A tryptophan on a strand is the most distinctive residue of this site on a DUF2071 domain-containing protein from Micrococcales. The site also includes a helix rich in leucine and alanine, and a pair of neighbouring phenylalanines. A 63-residue minibinder meets this surface with two helices. All structures and binding effects described here are computed, and none has been measured.

Target sequence: MDQRWTDAVFLHWRIPAVAAAAFMPPGVVPDEFDGSAWVGLIGFRMQQAGIGRGPAVPFFGDFNEINVRLYSREPDGTRGVVFLSLDADRLAVVLAARAAGIPYVWSHAHFRRGGPGDPSTGYSVRRFQHGATSDFAVVPVLDDIAADPLSIHLTARFGLHSRFRGRTLYIPNTHTAWPLYRAELTVLEDGLISAAGLEVSGPPESVLYSPGVRTQFGRPRVLGA

Starting binder: GLSEEEEDELALAIREFNEFKRGYLRFQRRNSGEEHRERRRAARRIFLAVEAEYRAFVRDFDR

Backbone model:
């Protein structure tokens, strides 16, 4: 399935490797950088073509996603992500992904962009039944391209590791490198990281924006098979 | 009994699923030719998986 992920906001904090290790499925370890594991809070808009390029199809349509993720590595050096939660505002997306064992959560999930003269980009989430909420926004610094090793480590991820029926899968997600810009955080009130069972303090160490990438999912692979 | 909030959330879920189902049926009609057989079969597998999850979601909503 061919998808476009646009207006992405990446917020990242350091966490102890032992805290990240608790969430790793069998066969992978936390992928550390600069002596630390990392947790991401990421928002983006998903634009799906569905089946074909015509008008809206029975598939999911466009939706907003906000996810909490960790970074994983296989012994052979293959790098991936481990999702702790993915909040989305389209029920069919959530249900289809949960059937595949991916931890999607149906939520009020909204994208916002400032009006003329206000370059802010942000996301908000409210889970149903008084569940966790999140609200964050950044101002992209469009003349400040992010190409440093940490930014690459956090974003050049081309698959996910998930647990399915007692096994660990690697599910490829092919895309070009994100065009990345540094961004200034303007709003942050997040309950999704704590709802996932992690604790962070202070502002994120890394704040990035991308206008987007085009992505495709590949065939799952079973680790250790 | 559901609370008013729970009734609103269930109504939203029903509306969301019905929109998805209408889109699926429209796709099957628009792609009815033999050259689209595999596209229809792939779409049907996805629809059935979502429908099964939807029935479970609605069943468990009152719990």
């Amino acid at each position: 399935m061919d998808q476009r992920w646009t207006d992405a906001v990446f917020l990242h904090w350091r966490i102890p490797a032992v805290a990240a290790a608790a969430f790793m499925p069998p066969g992978v370890v936390p992928d550390e950088f600069d002596g630390s594991a990392w947790v991401g809070l990421i928002g983006f808009r998903m634009q799906q073509a569905g089946i074909g390029r015509g008008p809206a199809v029975p598939f999911f349509g466009d939706f907003n996603e906000i996810n909490v993720r960790l970074y994983s590595r296989e012994p052979d050096g293959t790098r991936g992500v481990v999702f702790l939660s993915l909040d989305a505002d389209r029920l069919a997306v959530v249900l289809a992904a949960r059937a595949a064992g991916i931890p999607y959560v149906w939520s009020h999930a909204h994208f916002r962009r400032g009006g003329p003269g206000d370059p802010s980009t942000g996301y908000s989430v409210r889970r149903f039944q008084h569940g966790a909420t999140s609200d964050f926004a950044v101002v992209p610094v469009l003349d400040d391209i992010a190409a440093d090793p940490l930014s690459i480590h956090l974003t050049a991820r081309f698959g996910l590791h998930s647990r399915f029926r007692g096994r660990t899968l690697y599910i490829p997600n092919t895309h070009t490198a994100w065009p990345l810009y540094r961004a200034e955080l303007t709003v942050l009130e997040d309950g999704l990281i704590s709802a996932a069972g992690l604790e962070v303090s202070g502002p994120p160490e890394s704040v990035l924006y991308s206008p987007g990438v085009r992505t495709q999912f590949g065939r799952p692979r079973v680790l250790g098979a | 009994g559901l609370s008013e909030e729970e009734e609103d959330e269930l109504a939203l879920a029903i509306r969301e699923f019905n929109e998805f189902k209408r889109g699926y049926l429209r796709f099957q009609r628009r792609n009815s030719g033999e050259e689209h057989r595999e596209r229809r079969r792939a779409a049907r597998r996805i629809f059935l998986a979502v429908e099964a999850e939807y029935r479970a979601f609605v069943r468990d909503f009152d719990r």

Each mutant is built on the best design so far, called the reference, and compared with it.

## E5F

Q: What does E5F, in binder helix 1, do?

A: Predicted binding is unchanged, so the start remains the reference. E5 hydrogen-bonds to target H130, while phenylalanine finds no lasting partner. That bond appears to contribute little.

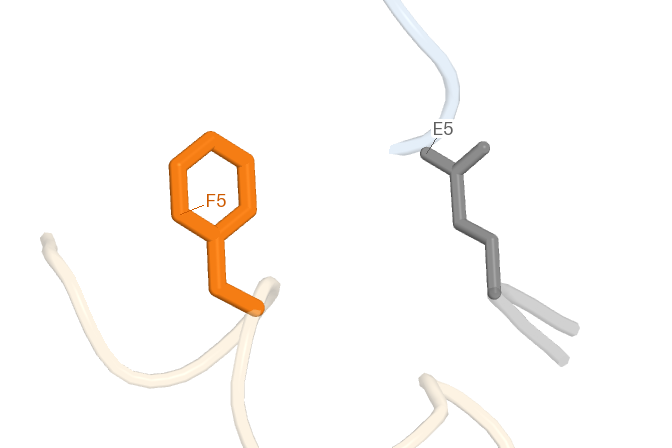
E5F, with the old binder overlaid on the new pose, the old side chain gray and the new one orange; target residues, blue in close-ups, are too distant to appear here. Here and below, any dashes link polar atoms that lie close in one sampled model; the discussion ignores those that don't recur across predictions.

## R39E

Q: Does reversing a charge in helix 2 with R39E matter?

A: The mutant is predicted to bind about as well and is not kept. R39 only grazes target G52, and glutamate makes no stable contact, so there is probably little to lose.

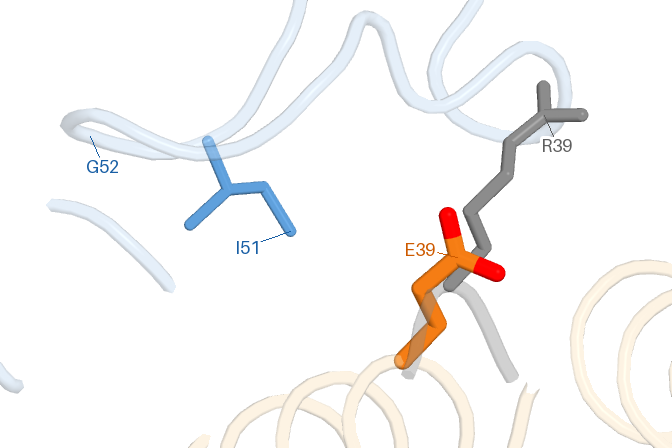
R39E beside target I51 and G52.

## E16Q

Q: What follows from E16Q, an acid-to-amide replacement in helix 1?

A: Predicted binding is greatly improved, and this becomes the reference. E16 forms a salt bridge with target R90, packs against target L91 and hydrogen-bonds to its backbone. Glutamine gives up the salt bridge, keeps both L91 contacts, and adds hydrogen bonds to the target's D89 backbone and W106, against which it also packs.

An amide can donate hydrogen bonds as well as accept them, which probably suits this spot. The gain comes even though binder E9 loses its bond to the target Q129 backbone and binder E53 leaves target A99.

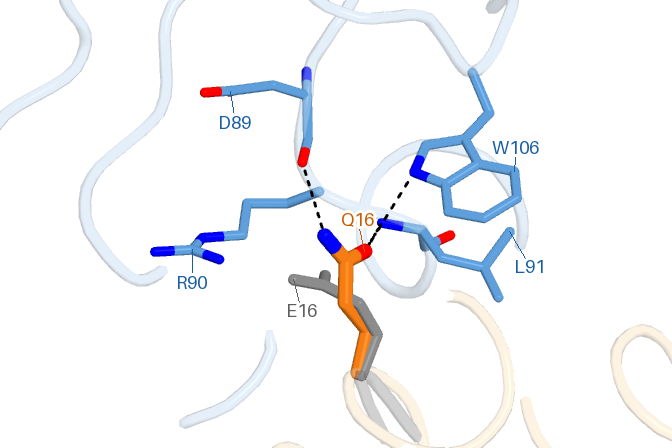
E16Q among target D89, R90, L91 and W106.

## F20V

Q: How does F20V, in helix 1, fare?

A: It is predicted to bind far more weakly, so F20 stays. Valine still touches target F59 and A92, but presumably fills the space less well than the ring and is less suited to a helix. Binder E9 also loses contact with target W106.

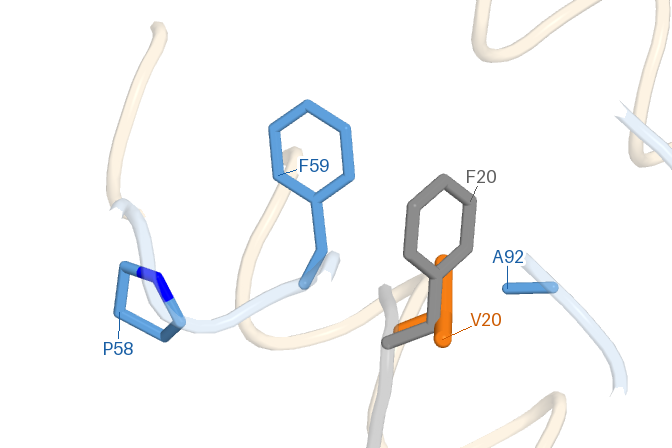
F20V with target P58, F59 and A92.

## Y24T

Q: What about Y24T, one turn further along?

A: Predicted binding is reduced, and Y24 stays. Tyrosine has no persistent target contact here and threonine merely brushes target F59, so the contacts do not explain the loss. Threonine's low helix propensity may contribute.

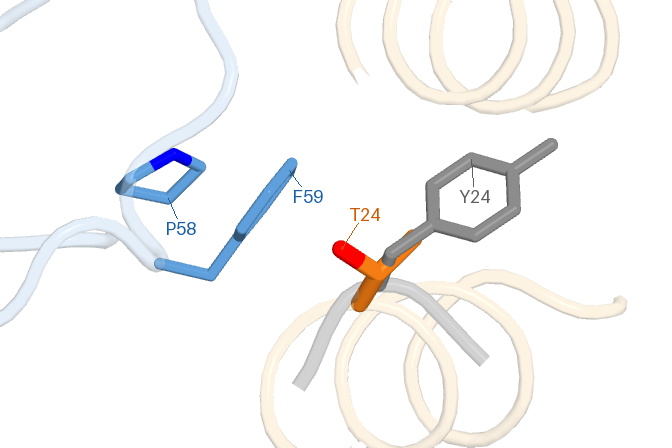
Y24T near target P58 and F59.

## E53G

Q: What happens when E53G removes a side chain from helix 2?

A: The mutant is predicted to bind better and becomes the reference. Glutamate rests against target L95, whereas glycine hardly reaches it. Taking a charge away from a hydrophobic surface may outweigh the lost packing.

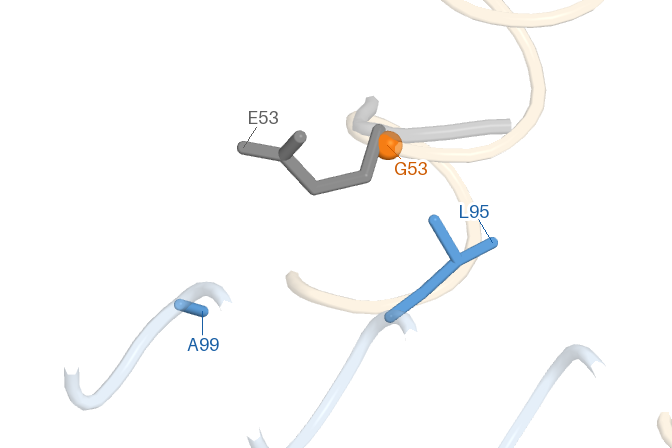
E53G opposite target L95 and A99.

## I46L+Y54N

Q: What is the effect of I46L+Y54N, both in helix 2?

A: Predicted binding is sharply reduced, and neither replacement is kept. In the reference, I46 lies against target F60, and Y54 skims target L91 and L95. The mutant cannot be placed reliably on the target, so its contacts are unknown, and this pair alone cannot show which replacement is responsible.

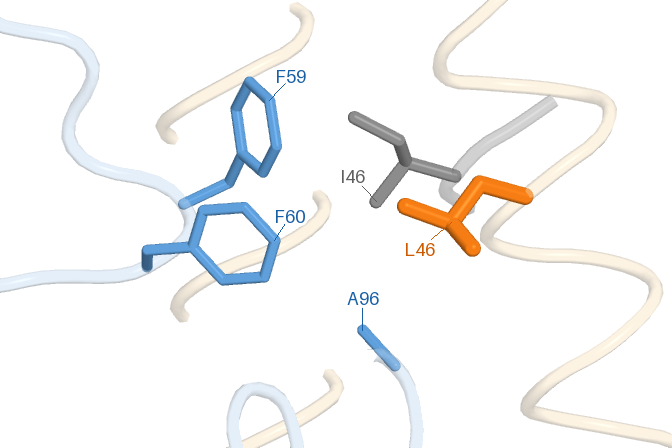
I46L, with the mutant overlaid on the reference pose, near target F59, F60 and A96.

## F20V with G53 present

Q: How does F20V behave now that the reference carries E53G?

A: It is again predicted to bind worse, though the drop is less severe, and F20 stays. The ring contacts target F59, F60 and A92, while valine misses F60. Packing is also lost between binder Q16 and target L91, and between binder V50 and target L95, suggesting that the ring helps seat both helices.

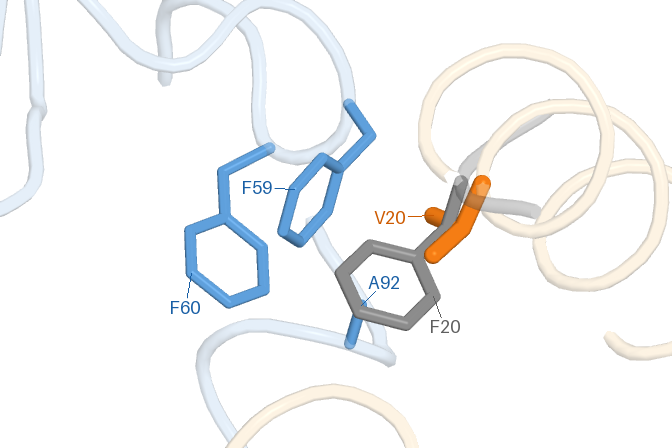
F20V with target F59, F60 and A92.

## G23N

Q: Does adding a side chain to helix 1 with G23N make a difference?

A: Predicted binding is essentially unchanged, and G23 remains. Asparagine turns a glancing contact with target F59 into packing, but a polar amide may gain little against that ring.

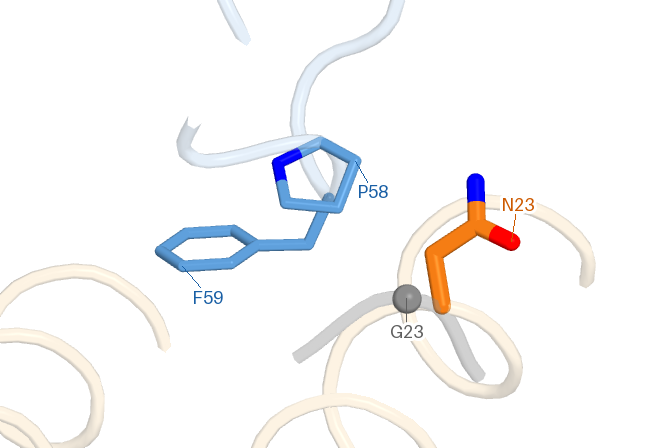
G23N beside target P58 and F59.

## A49V+D60R

Q: What comes of A49V+D60R, in helix 2?

A: The pair is predicted to bind more tightly, and both replacements enter the reference. A49 lightly touches target A99, and valine extends that light contact to target L95 and A96, although binder V50 leaves L95. Binder position 60 has no regular target partner before or after. Wider hydrophobic coverage or the altered charge could help, but their effects are not separated.

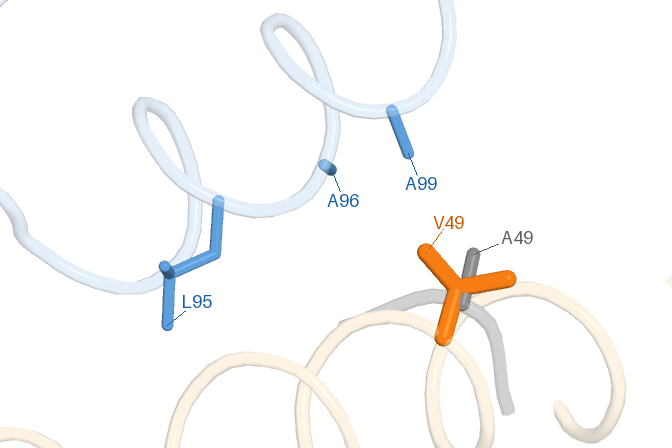
A49V facing target L95, A96 and A99.

## E9N+A13I

Q: How does the design respond to E9N+A13I, in helix 1?

A: It is predicted to bind much worse, and the reference stands. E9 lies against target W106 and F128 and hydrogen-bonds to target Q129, whereas asparagine retains only F128. Isoleucine keeps alanine's W106 contact and reaches target L91, which binder F57 now touches too. The cause could be the lost E9 contacts, crowding at position 13, or both.

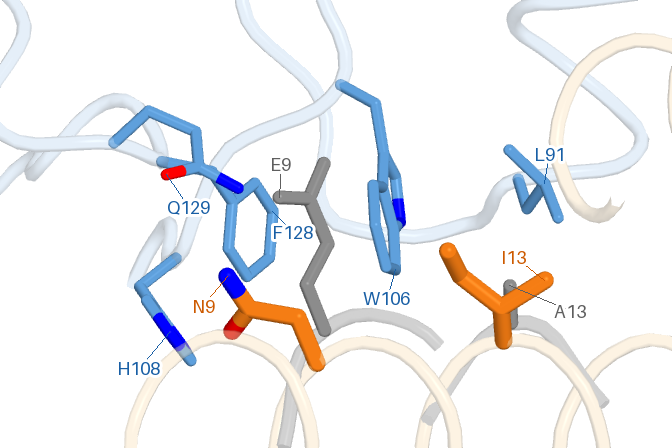
E9N+A13I with target L91, W106, H108, F128 and Q129.

## I46L

Q: What does I46L do by itself?

A: Predicted binding is unchanged, and I46 stays. Either side chain packs against target F60, and binder E5 gains a backbone hydrogen bond with target Q129. This points to Y54N, or the combination, as the source of the earlier loss, though the reference has since changed.

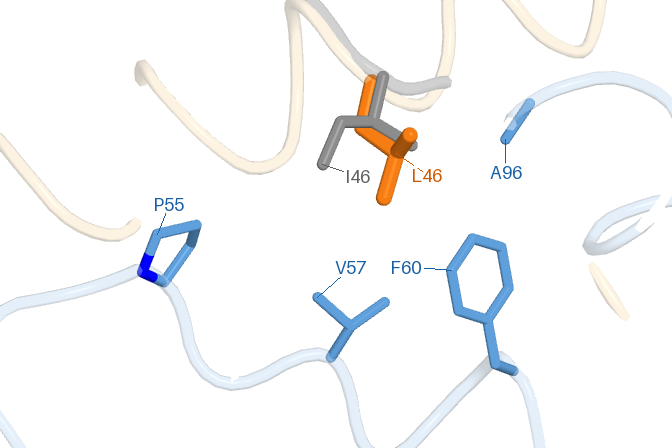
I46L among target P55, V57, F60 and A96.

## A13W+Y24L

Q: Where does A13W+Y24L, in helix 1, lead?

A: Predicted binding is greatly reduced, and the pair is dropped. Tryptophan adds target L91 and L95 to alanine's contact with W106. Y24 packs against target F59 in this reference, and so does leucine. Binder F27 and V50 gain contacts with target V57 and L95, respectively. These extra contacts do not explain the loss. Excess bulk at position 13 is plausible, but Y24L may share the responsibility.

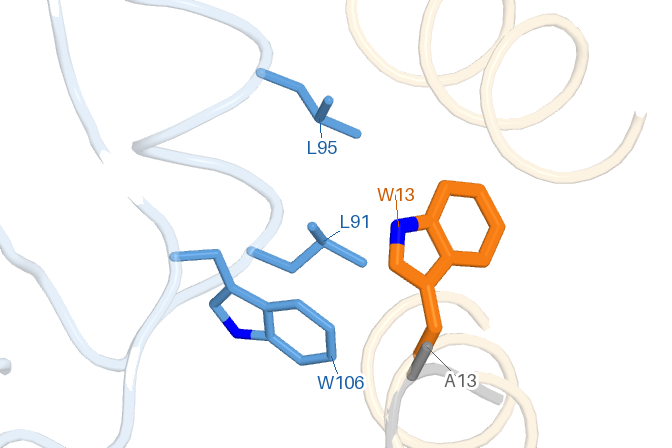
A13W beside target L91, L95 and W106.

## Y24W

Q: And if Y24W enlarges the aromatic side chain?

A: Predicted binding holds level, so Y24 remains. Both residues lie against target F59, suggesting that either serves. Binder F27 trades target P58 for V57.

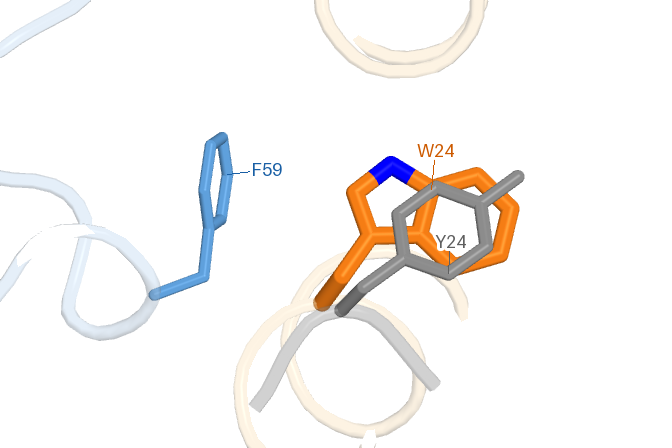
Y24W next to target F59.

## F27Y

Q: What does F27Y, which adds a hydroxyl in helix 1, change?

A: The mutant is predicted to bind about equally well and is not carried forward. Tyrosine keeps the contacts with target P58 and F59 but loses target A56, which seems dispensable.

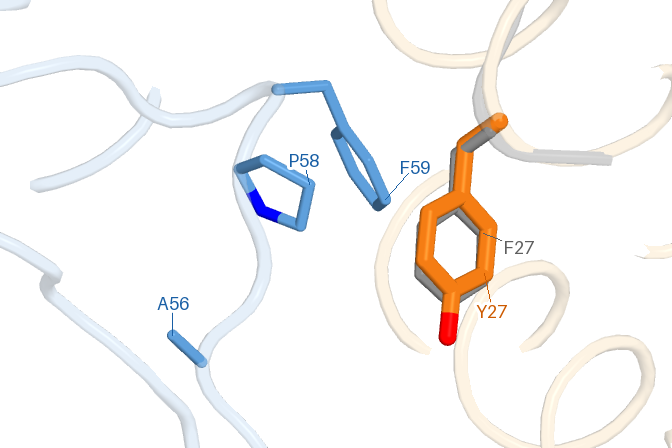
F27Y with target A56, P58 and F59.

## The resulting design

The best design is E16Q+A49V+E53G+D60R. It is predicted to bind far better than the start, and its interface is modelled with confidence.

Final binder: GLSEEEEDELALAIRQFNEFKRGYLRFQRRNSGEEHRERRRAARRIFLVVEAGYRAFVRRFDR

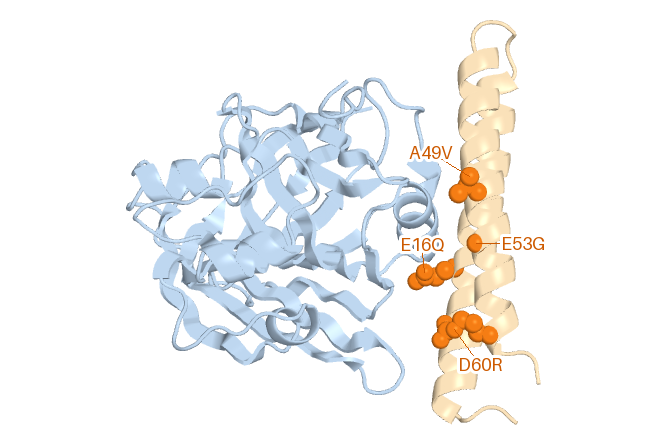
The final complex, with the target pale blue, the binder pale orange and the side chains that differ from the start as orange spheres.

The predictions favor glutamine over glutamate at binder position 16, where it hydrogen-bonds to target W106 and the backbone of target D89 and L91. Binder E9, L12, A13 and F57 also pack around W106, while binder E19 forms a salt bridge with target R90.

At the target's F59 and F60, they favor phenylalanine over valine at binder position 20. Tyrosine or tryptophan serves at 24, phenylalanine or tyrosine at 27, and isoleucine or leucine at 46. Along the target helix bearing L95, where binder V50 packs, they favor glycine over glutamate at 53, and V49 when paired with R60.

The replacements to avoid, by these predictions, are F20V, Y24T, I46L+Y54N and both pairs that enlarge binder A13, although neither Y54N nor a larger residue at 13 is tested alone.